The target was a ribbon-helix-helix domain-containing protein from a Rhodospirillaceae bacterium.

Target sequence: MTTLVNRNVVVDGRRTSMRLEPEMWEALEEVCRREDITVSEFCSIVDGIRGDGGLTAATRVCLLLYFRDVAQEKPRRTPRSATKILPAPASEMV

Starting binder sequence: QFSDYKAQYILLFLLVFKSNGPLFEKKDIEDFKKFLSSFSKDEVDKYSDLYKKAEEALKEYEKQ

The predicted pose of the binder on its target:
Amino acid sequence: MTTLVNRNVVVDGRRTSMRLEPEMWEALEEVCRREDITVSEFCSIVDGIRGDGGLTAATRVCLLLYFRDVAQEKPRRTPRSATKILPAPASEMV
Amino acid sequence: QFSDYKAQYILLFLLVFKSNGPLFEKKDIEDFKKFLSSFSKDEVDKYSDLYKKAEEALKEYEKQ
């Protein structure tokens, strides 16, 4: 049952759409909850730093790297601002 | 579920691997391998199915 879910998001005042797995939408919402930002704010950050590929592909990678860091840390001292969402060194803590 | 961020990271890795395989940088794969290699036996048992799927994905990546 891995059906992609399409949602419109606003990025820098422009409407665009993304198709993500339900699990990816849940992860995006979790990041937004943890960082106290909106989905649009998260996607705007991703759009501003994405390189090759589309916004959707970059969003998946950014979510992965965010939870890579969260999975390996104790409660973070990092600010809850969006500027700390992407990407941090995986081995910061040894 | 989201209180278990190790499970979350594994799940997201598998989804990205399935959909974005060519976009994975070599360092992203190495980071994930290092993460899994840090698991204790208790953690391997705790995540069991997800851990096995993660190992299978890494083996598939290395065959390319």

All structures and effects described here came from computational prediction, and none was measured experimentally.

The first candidate changed Asn20 to Trp in a binder loop, and predicted binding was sharply reduced. Asn20 had only grazed target Ala57, Arg60 and Val61. The variant could not be placed reliably on the target, perhaps because the loop did not accommodate a bulky indole.

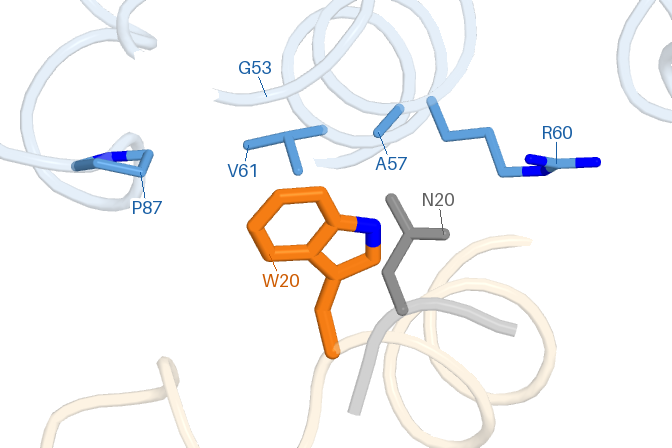
Asn20 to Trp near target Ala57, Arg60 and Val61, with the old side chain gray, the new one orange and target residues blue. In every panel, a dashed line is a polar contact in that particular model; the description keeps to bonds found in a majority of the models.

Substituting Leu15 to Trp in the binder's first helix sent computed binding far down. Leu15 had rested against target Glu21 and Met24, whereas the variant had no dependable bound structure. A site that suited an aliphatic side chain may have been too tight for fused rings.

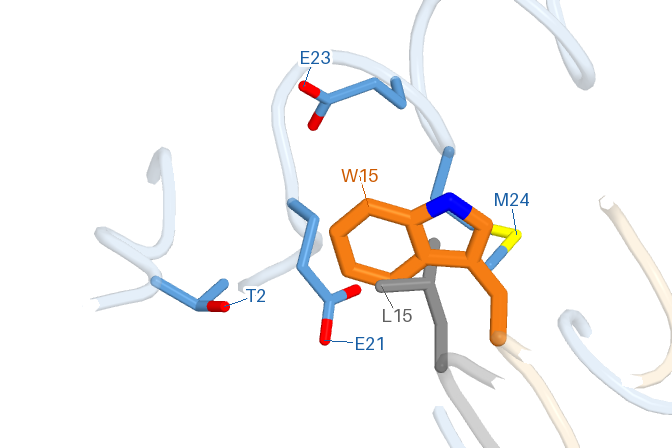
Leu15 to Trp beside target Glu21, Glu23 and Met24.

With Tyr9 to Asp, also in the first helix, predicted binding was greatly reduced. The tyrosine had covered target Leu64, Phe67, Arg68 and Ala71, and the variant's position was uncertain. A short carboxylate was probably a poor replacement for a ring on this largely nonpolar surface.

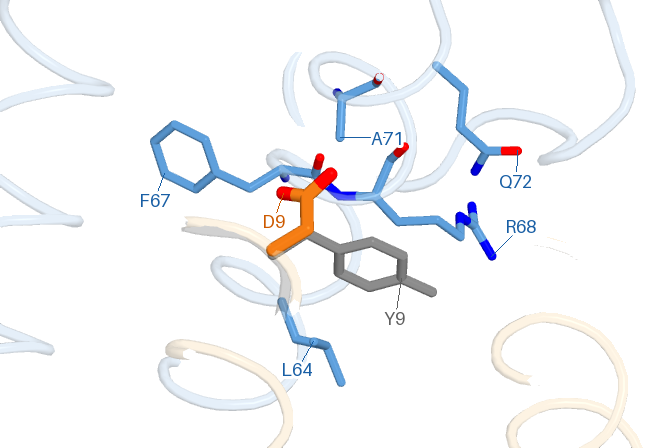
Tyr9 to Asp, overlaid on the earlier pose, with target Leu64, Phe67, Arg68 and Ala71.

Ser19 to Asn, at the end of that helix, left predicted binding essentially unchanged. The serine had hydrogen-bonded to target Arg60; the asparagine lay against Arg60 and bonded to target Glu21 instead. One polar interaction apparently stood in for another, and the starting design remained the running best.

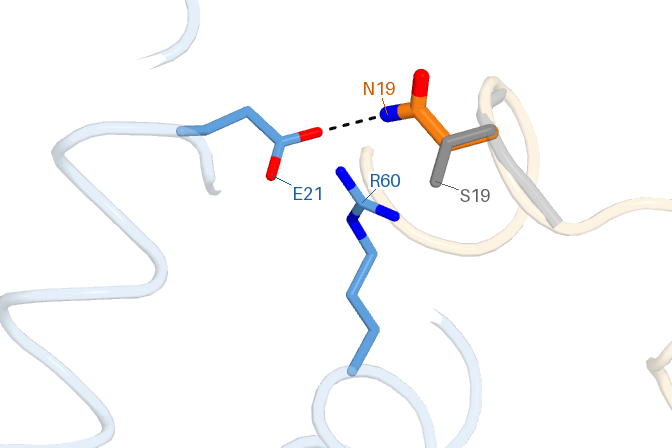
Ser19 to Asn with target Glu21 and Arg60.

The next candidate combined Leu12 to Tyr, Phe24 to Glu, Asp28 to Glu and Phe35 to Tyr, and computed binding went down steeply. On the target, Leu12 had nestled among Met24, Ala27, Leu63, Leu64 and Phe67, while the binder's loop residue Phe24 had met Leu64. From the second helix, Asp28 had brushed target Leu65, and Phe35 had contacted Ala71 and Gln72. No reliable complex emerged. Crowding at position 12 or charge at position 24 could have been responsible, but the effects were not separable.

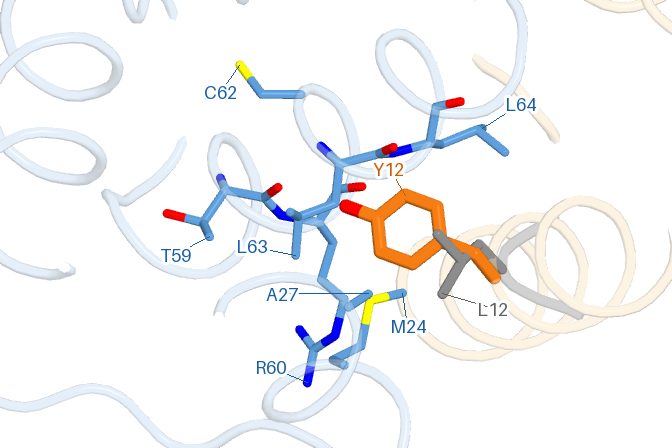
Leu12 to Tyr, overlaid on the earlier pose, with target Met24, Ala27, Leu63 and Leu64.

Leu11 to Tyr, in the first helix, reduced predicted binding. The tyrosine kept the leucine's contact with target Glu23 and added a hydrogen bond to it. Elsewhere, binder Leu23 reached target Val61, but binder Leu12 lost target Leu63 and binder Asp31 stopped packing against target Arg68. The larger residue may have shifted the binder at a cost the new bond did not repay.

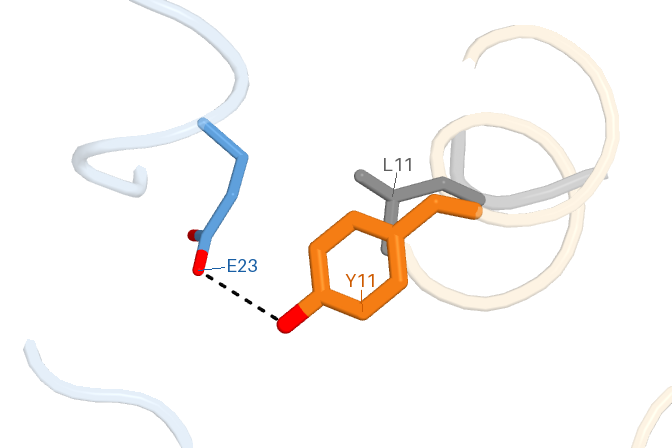
Leu11 to Tyr beside target Glu23.

Changing Leu15 to Ile improved predicted binding. The isoleucine retained target Glu21 and Met24 and also reached Glu23, while binder Ser19 gained a hydrogen bond to Glu21. Branching nearer the backbone seemed to fit this surface better without adding bulk. This candidate became the running best.

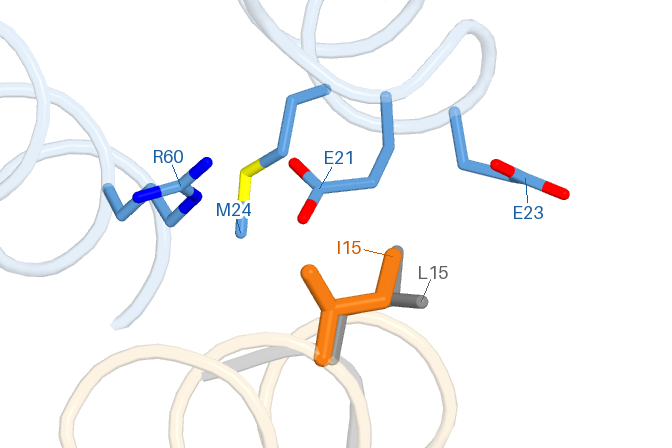
Leu15 to Ile with target Glu21, Glu23, Met24 and Arg60.

For Gln8 to Ile, in the first helix, computed binding went down. Both side chains lay against target Phe67, and binder Phe2 gained contacts with target Glu26 and Ala27. The contacts did not explain the decline, but a more hydrophobic residue beside Phe67 was not in itself an advantage.

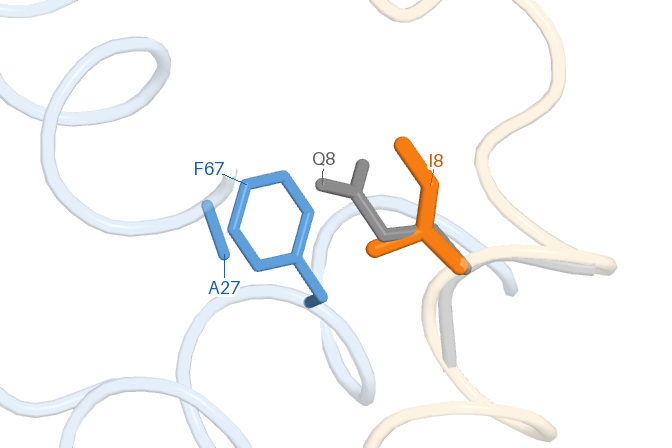
Gln8 to Ile near target Ala27 and Phe67.

Val16 to Asn, further along the helix, produced a large reduction in predicted binding. The valine had sat against target Arg60 and Leu64, and the variant lacked a trustworthy placement. In this sequence context, the polar amide apparently did not make up for the valine's nonpolar packing.

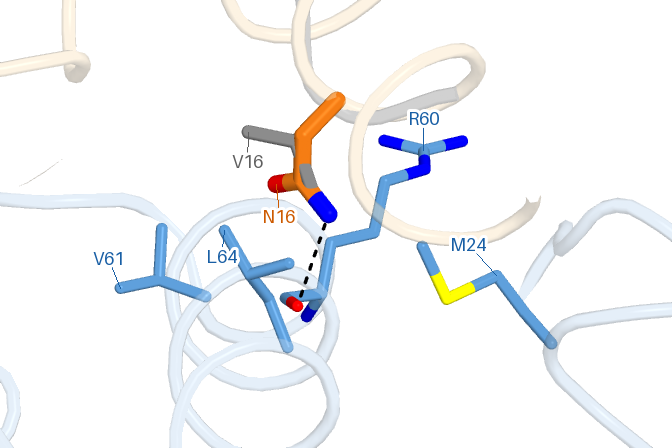
Val16 to Asn among target Met24, Arg60, Val61 and Leu64.

Computed binding went down when the first helix was given Phe13 to Trp. Either ring contacted target Leu64, but binder Ser19 lost its interactions with target Glu21 and Arg60, and binder Asp31 no longer packed against target Arg68. The larger ring may have disturbed the fit at a distance.

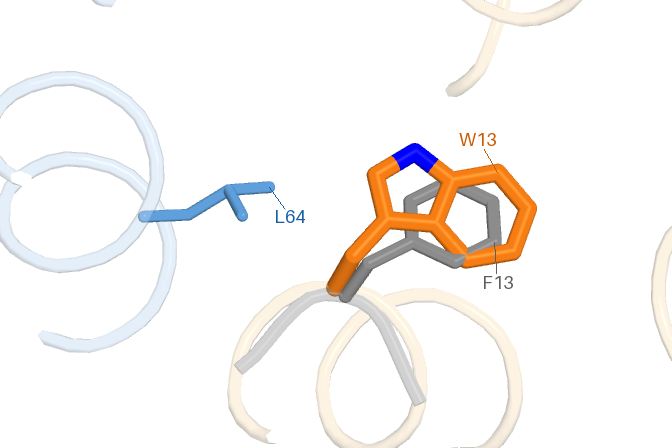
Phe13 to Trp beside target Leu64.

Tyr5 to Arg, near the start of the first helix, strongly reduced predicted binding. The tyrosine had hydrogen-bonded to target Glu30 and Arg34 while lying against Glu30, Phe67, Val70 and Ala71. The arginine kept Val70 and formed a salt bridge with Glu30, but brought positive charge close to Arg34. Binder Tyr9, Leu12 and Ile15 also lost target Phe67, Leu63 and Glu23, respectively. A neutral hydroxyl on a ring probably suited the oppositely charged pair better than a side chain that attracted one and repelled the other.

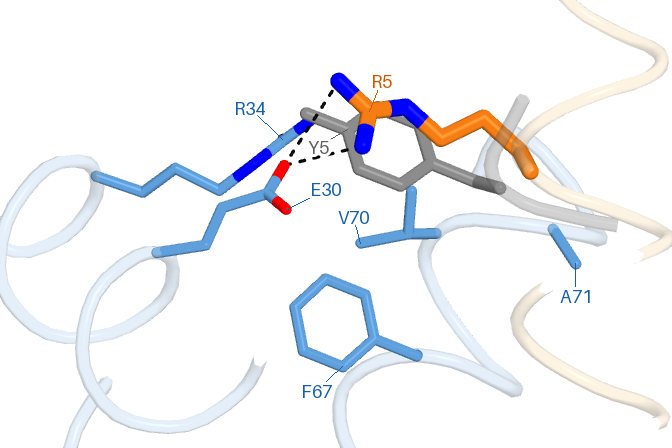
Tyr5 to Arg with target Glu30, Arg34, Phe67, Val70 and Ala71.

The candidate carrying Phe13 to Ile showed a severe drop in computed binding. The phenylalanine had touched target Leu64, and the variant settled into no convincing complex. Together with the tryptophan result, this suggested that the position needed the size and shape of a phenyl ring, beyond hydrophobicity alone.

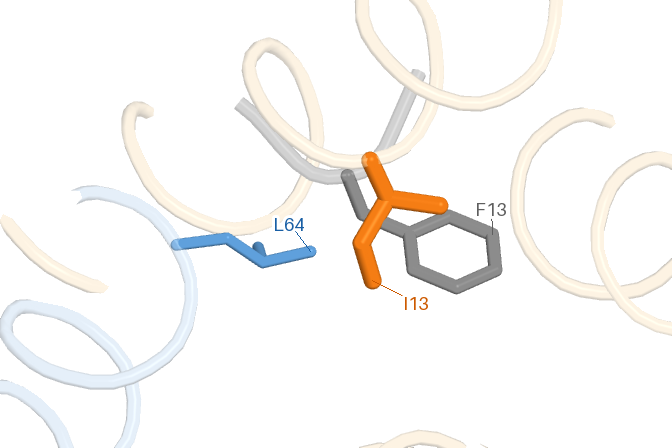
Phe13 to Ile beside target Leu64.

Leu12 to Ile, Phe13 to Trp, Lys18 to Leu and Asp28 to Thr together reduced predicted binding. Ile12 kept target Met24, Ala27, Leu64 and Phe67 but lost Leu63, and Trp13 still met Leu64. Position 18 made no persistent contact either way, and position 28 remained marginal. Binder Lys6 reached target Ala71 as binder Tyr5 lost it, and binder Ser19 ceased packing against target Arg60. Trp13 had been unfavorable alone, so the other substitutions could not be judged individually.

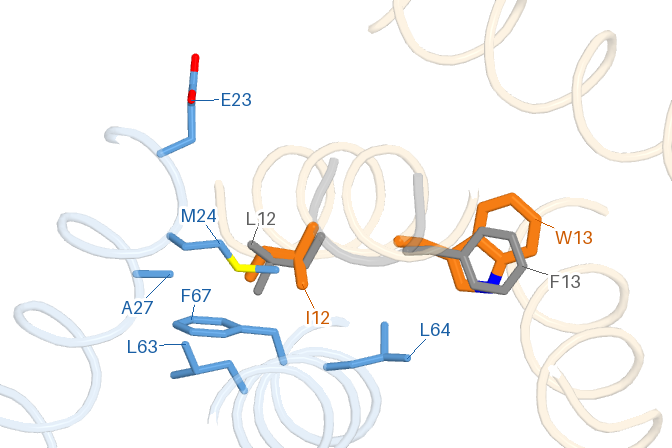
Leu12 to Ile and Phe13 to Trp with target Met24, Ala27, Leu63, Leu64 and Phe67.

With Gly21 to Asn, in the loop after the binder's first helix, computed binding went up. The glycine had made no lasting contact, whereas the asparagine lay against target Ala57 and hydrogen-bonded to its backbone. Binder Leu23 gained target Ala58, although binder Ser19 lost target Glu21 and Arg60. The amide plausibly anchored the loop, and the substitution joined Ile15 in the running best.

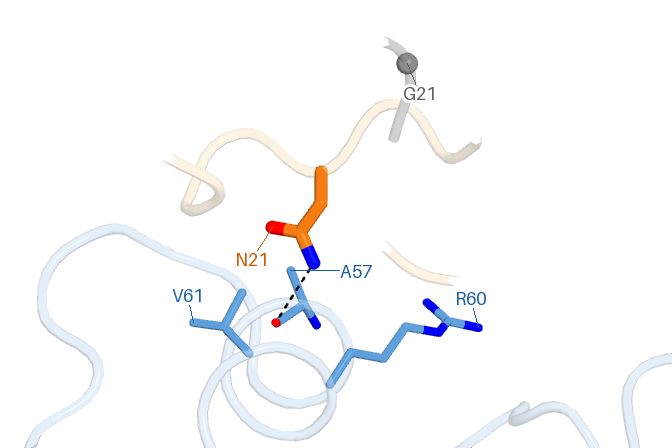
Gly21 to Asn, with the old binder overlaid on the new pose, near target Ala57, Arg60 and Val61.

A candidate combining Leu11 to Thr, Val16 to Asn, Ser19 to Val and Asp49 to Thr improved predicted binding. Thr11 maintained the contact with target Glu23. Asn16 gave up target Leu64 but stayed against Arg60 and hydrogen-bonded to its backbone. Val19 also met Arg60, where the serine no longer had a stable contact, and binder Pro22 gained target Ala57. Position 49, in the fourth helix, stayed clear of the target.

Asn16 had been strongly unfavorable alone in an earlier background, so its effect appeared to depend on context, possibly on Asn21 or Val19 holding this region in place. No single substitution could be credited, and all four entered the running best.

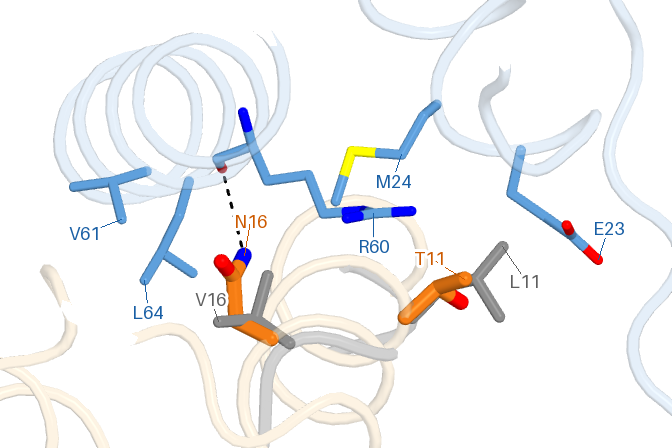
Val16 to Asn and Leu11 to Thr with target Glu23, Met24, Arg60, Val61 and Leu64.

Leu23 to Gln, in the binder loop, drove computed binding far down. The leucine had covered target Ala57 and Ala58, and the variant's placement was unresolved. A polar amide was probably ill matched to these alanine methyl groups.

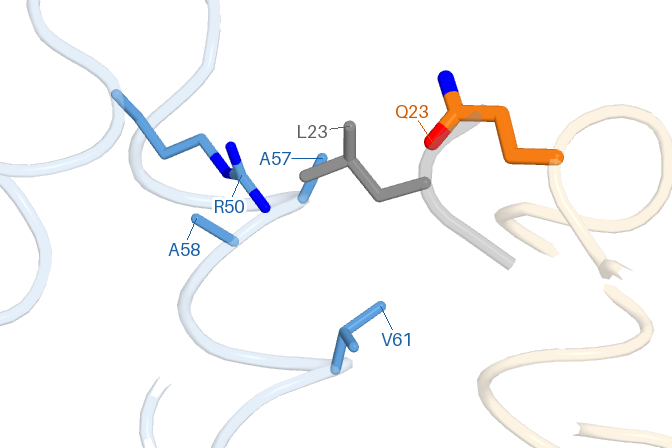
Leu23 to Gln, overlaid on the earlier pose, with target Arg50, Ala57, Ala58 and Val61.

After Tyr9 to Lys, predicted binding was heavily reduced. No credible complex remained once the ring spanning target Leu64, Phe67, Arg68 and Ala71 was removed. Lysine may have been repelled by Arg68, but aspartate had fared similarly, making loss of aromatic packing the likelier common cause.

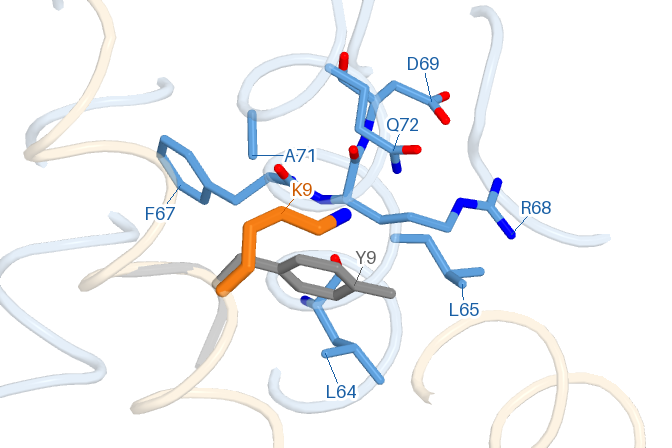
Tyr9 to Lys, overlaid on the earlier pose, with target Leu64, Phe67, Arg68 and Ala71.

Predicted binding was about the same with Leu23 to Ala. The alanine kept target Ala57 and exchanged Ala58 for Val61. Set against the glutamine result, this implied that nonpolar character mattered more here than size. The running best retained leucine.

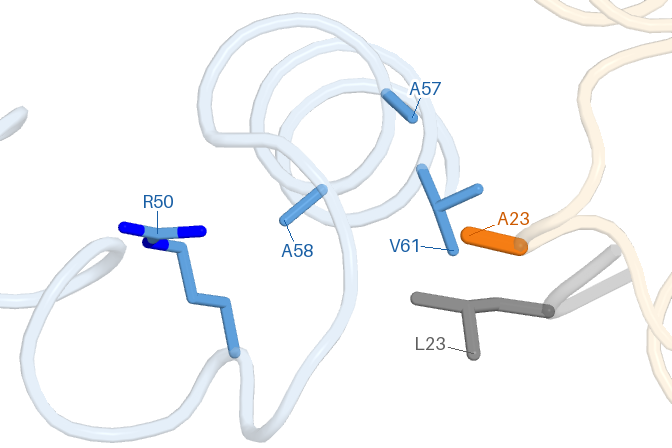
Leu23 to Ala with target Arg50, Ala57, Ala58 and Val61.

The best design overall carried Leu11 to Thr, Leu15 to Ile, Val16 to Asn, Ser19 to Val, Gly21 to Asn and Asp49 to Thr. Its interface was confidently modelled, and its predicted binding was greatly improved over the start.

Final binder sequence: QFSDYKAQYITLFLINFKVNNPLFEKKDIEDFKKFLSSFSKDEVDKYSTLYKKAEEALKEYEKQ

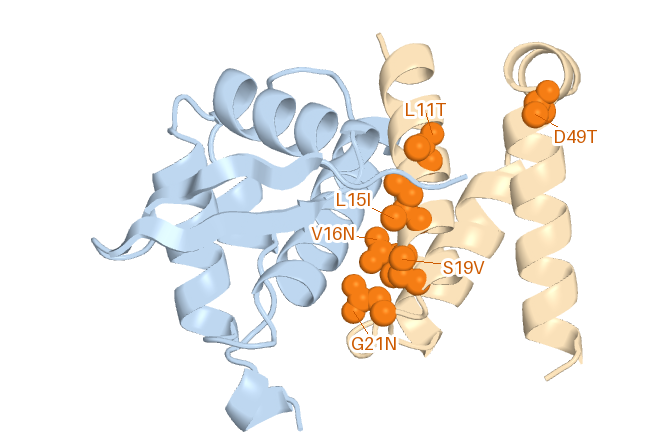
The final complex, with the target pale blue, the binder pale orange and side chains that differ from the start as orange spheres.

For this target, the predictions favored a binder helix laid across the nonpolar surface around target Met24, Leu64 and Phe67. On the binder, that meant Tyr5 bonding to target Glu30 and Arg34, aromatic Tyr9 over target Leu64 through Ala71, Leu12 reaching target Leu63, and Phe13 against target Leu64. Isoleucine was preferred at position 15 and glutamine over isoleucine at position 8. Binder Asp31 kept a salt bridge with target Arg68, though it was never varied.

Near target Ala57 and Arg60, the predictions favored backbone hydrogen bonding from binder Asn21 and a nonpolar residue at position 23. Binder Asn16 was favorable only as part of a set that included Thr11 and Val19. They disfavored charged replacements for binder Tyr5 or Tyr9, tryptophan at positions 13, 15 or 20, tyrosine at 11, isoleucine at 13 and glutamine at 23. A new hydrogen bond or salt bridge did not improve predicted binding when it came at the expense of the central nonpolar packing.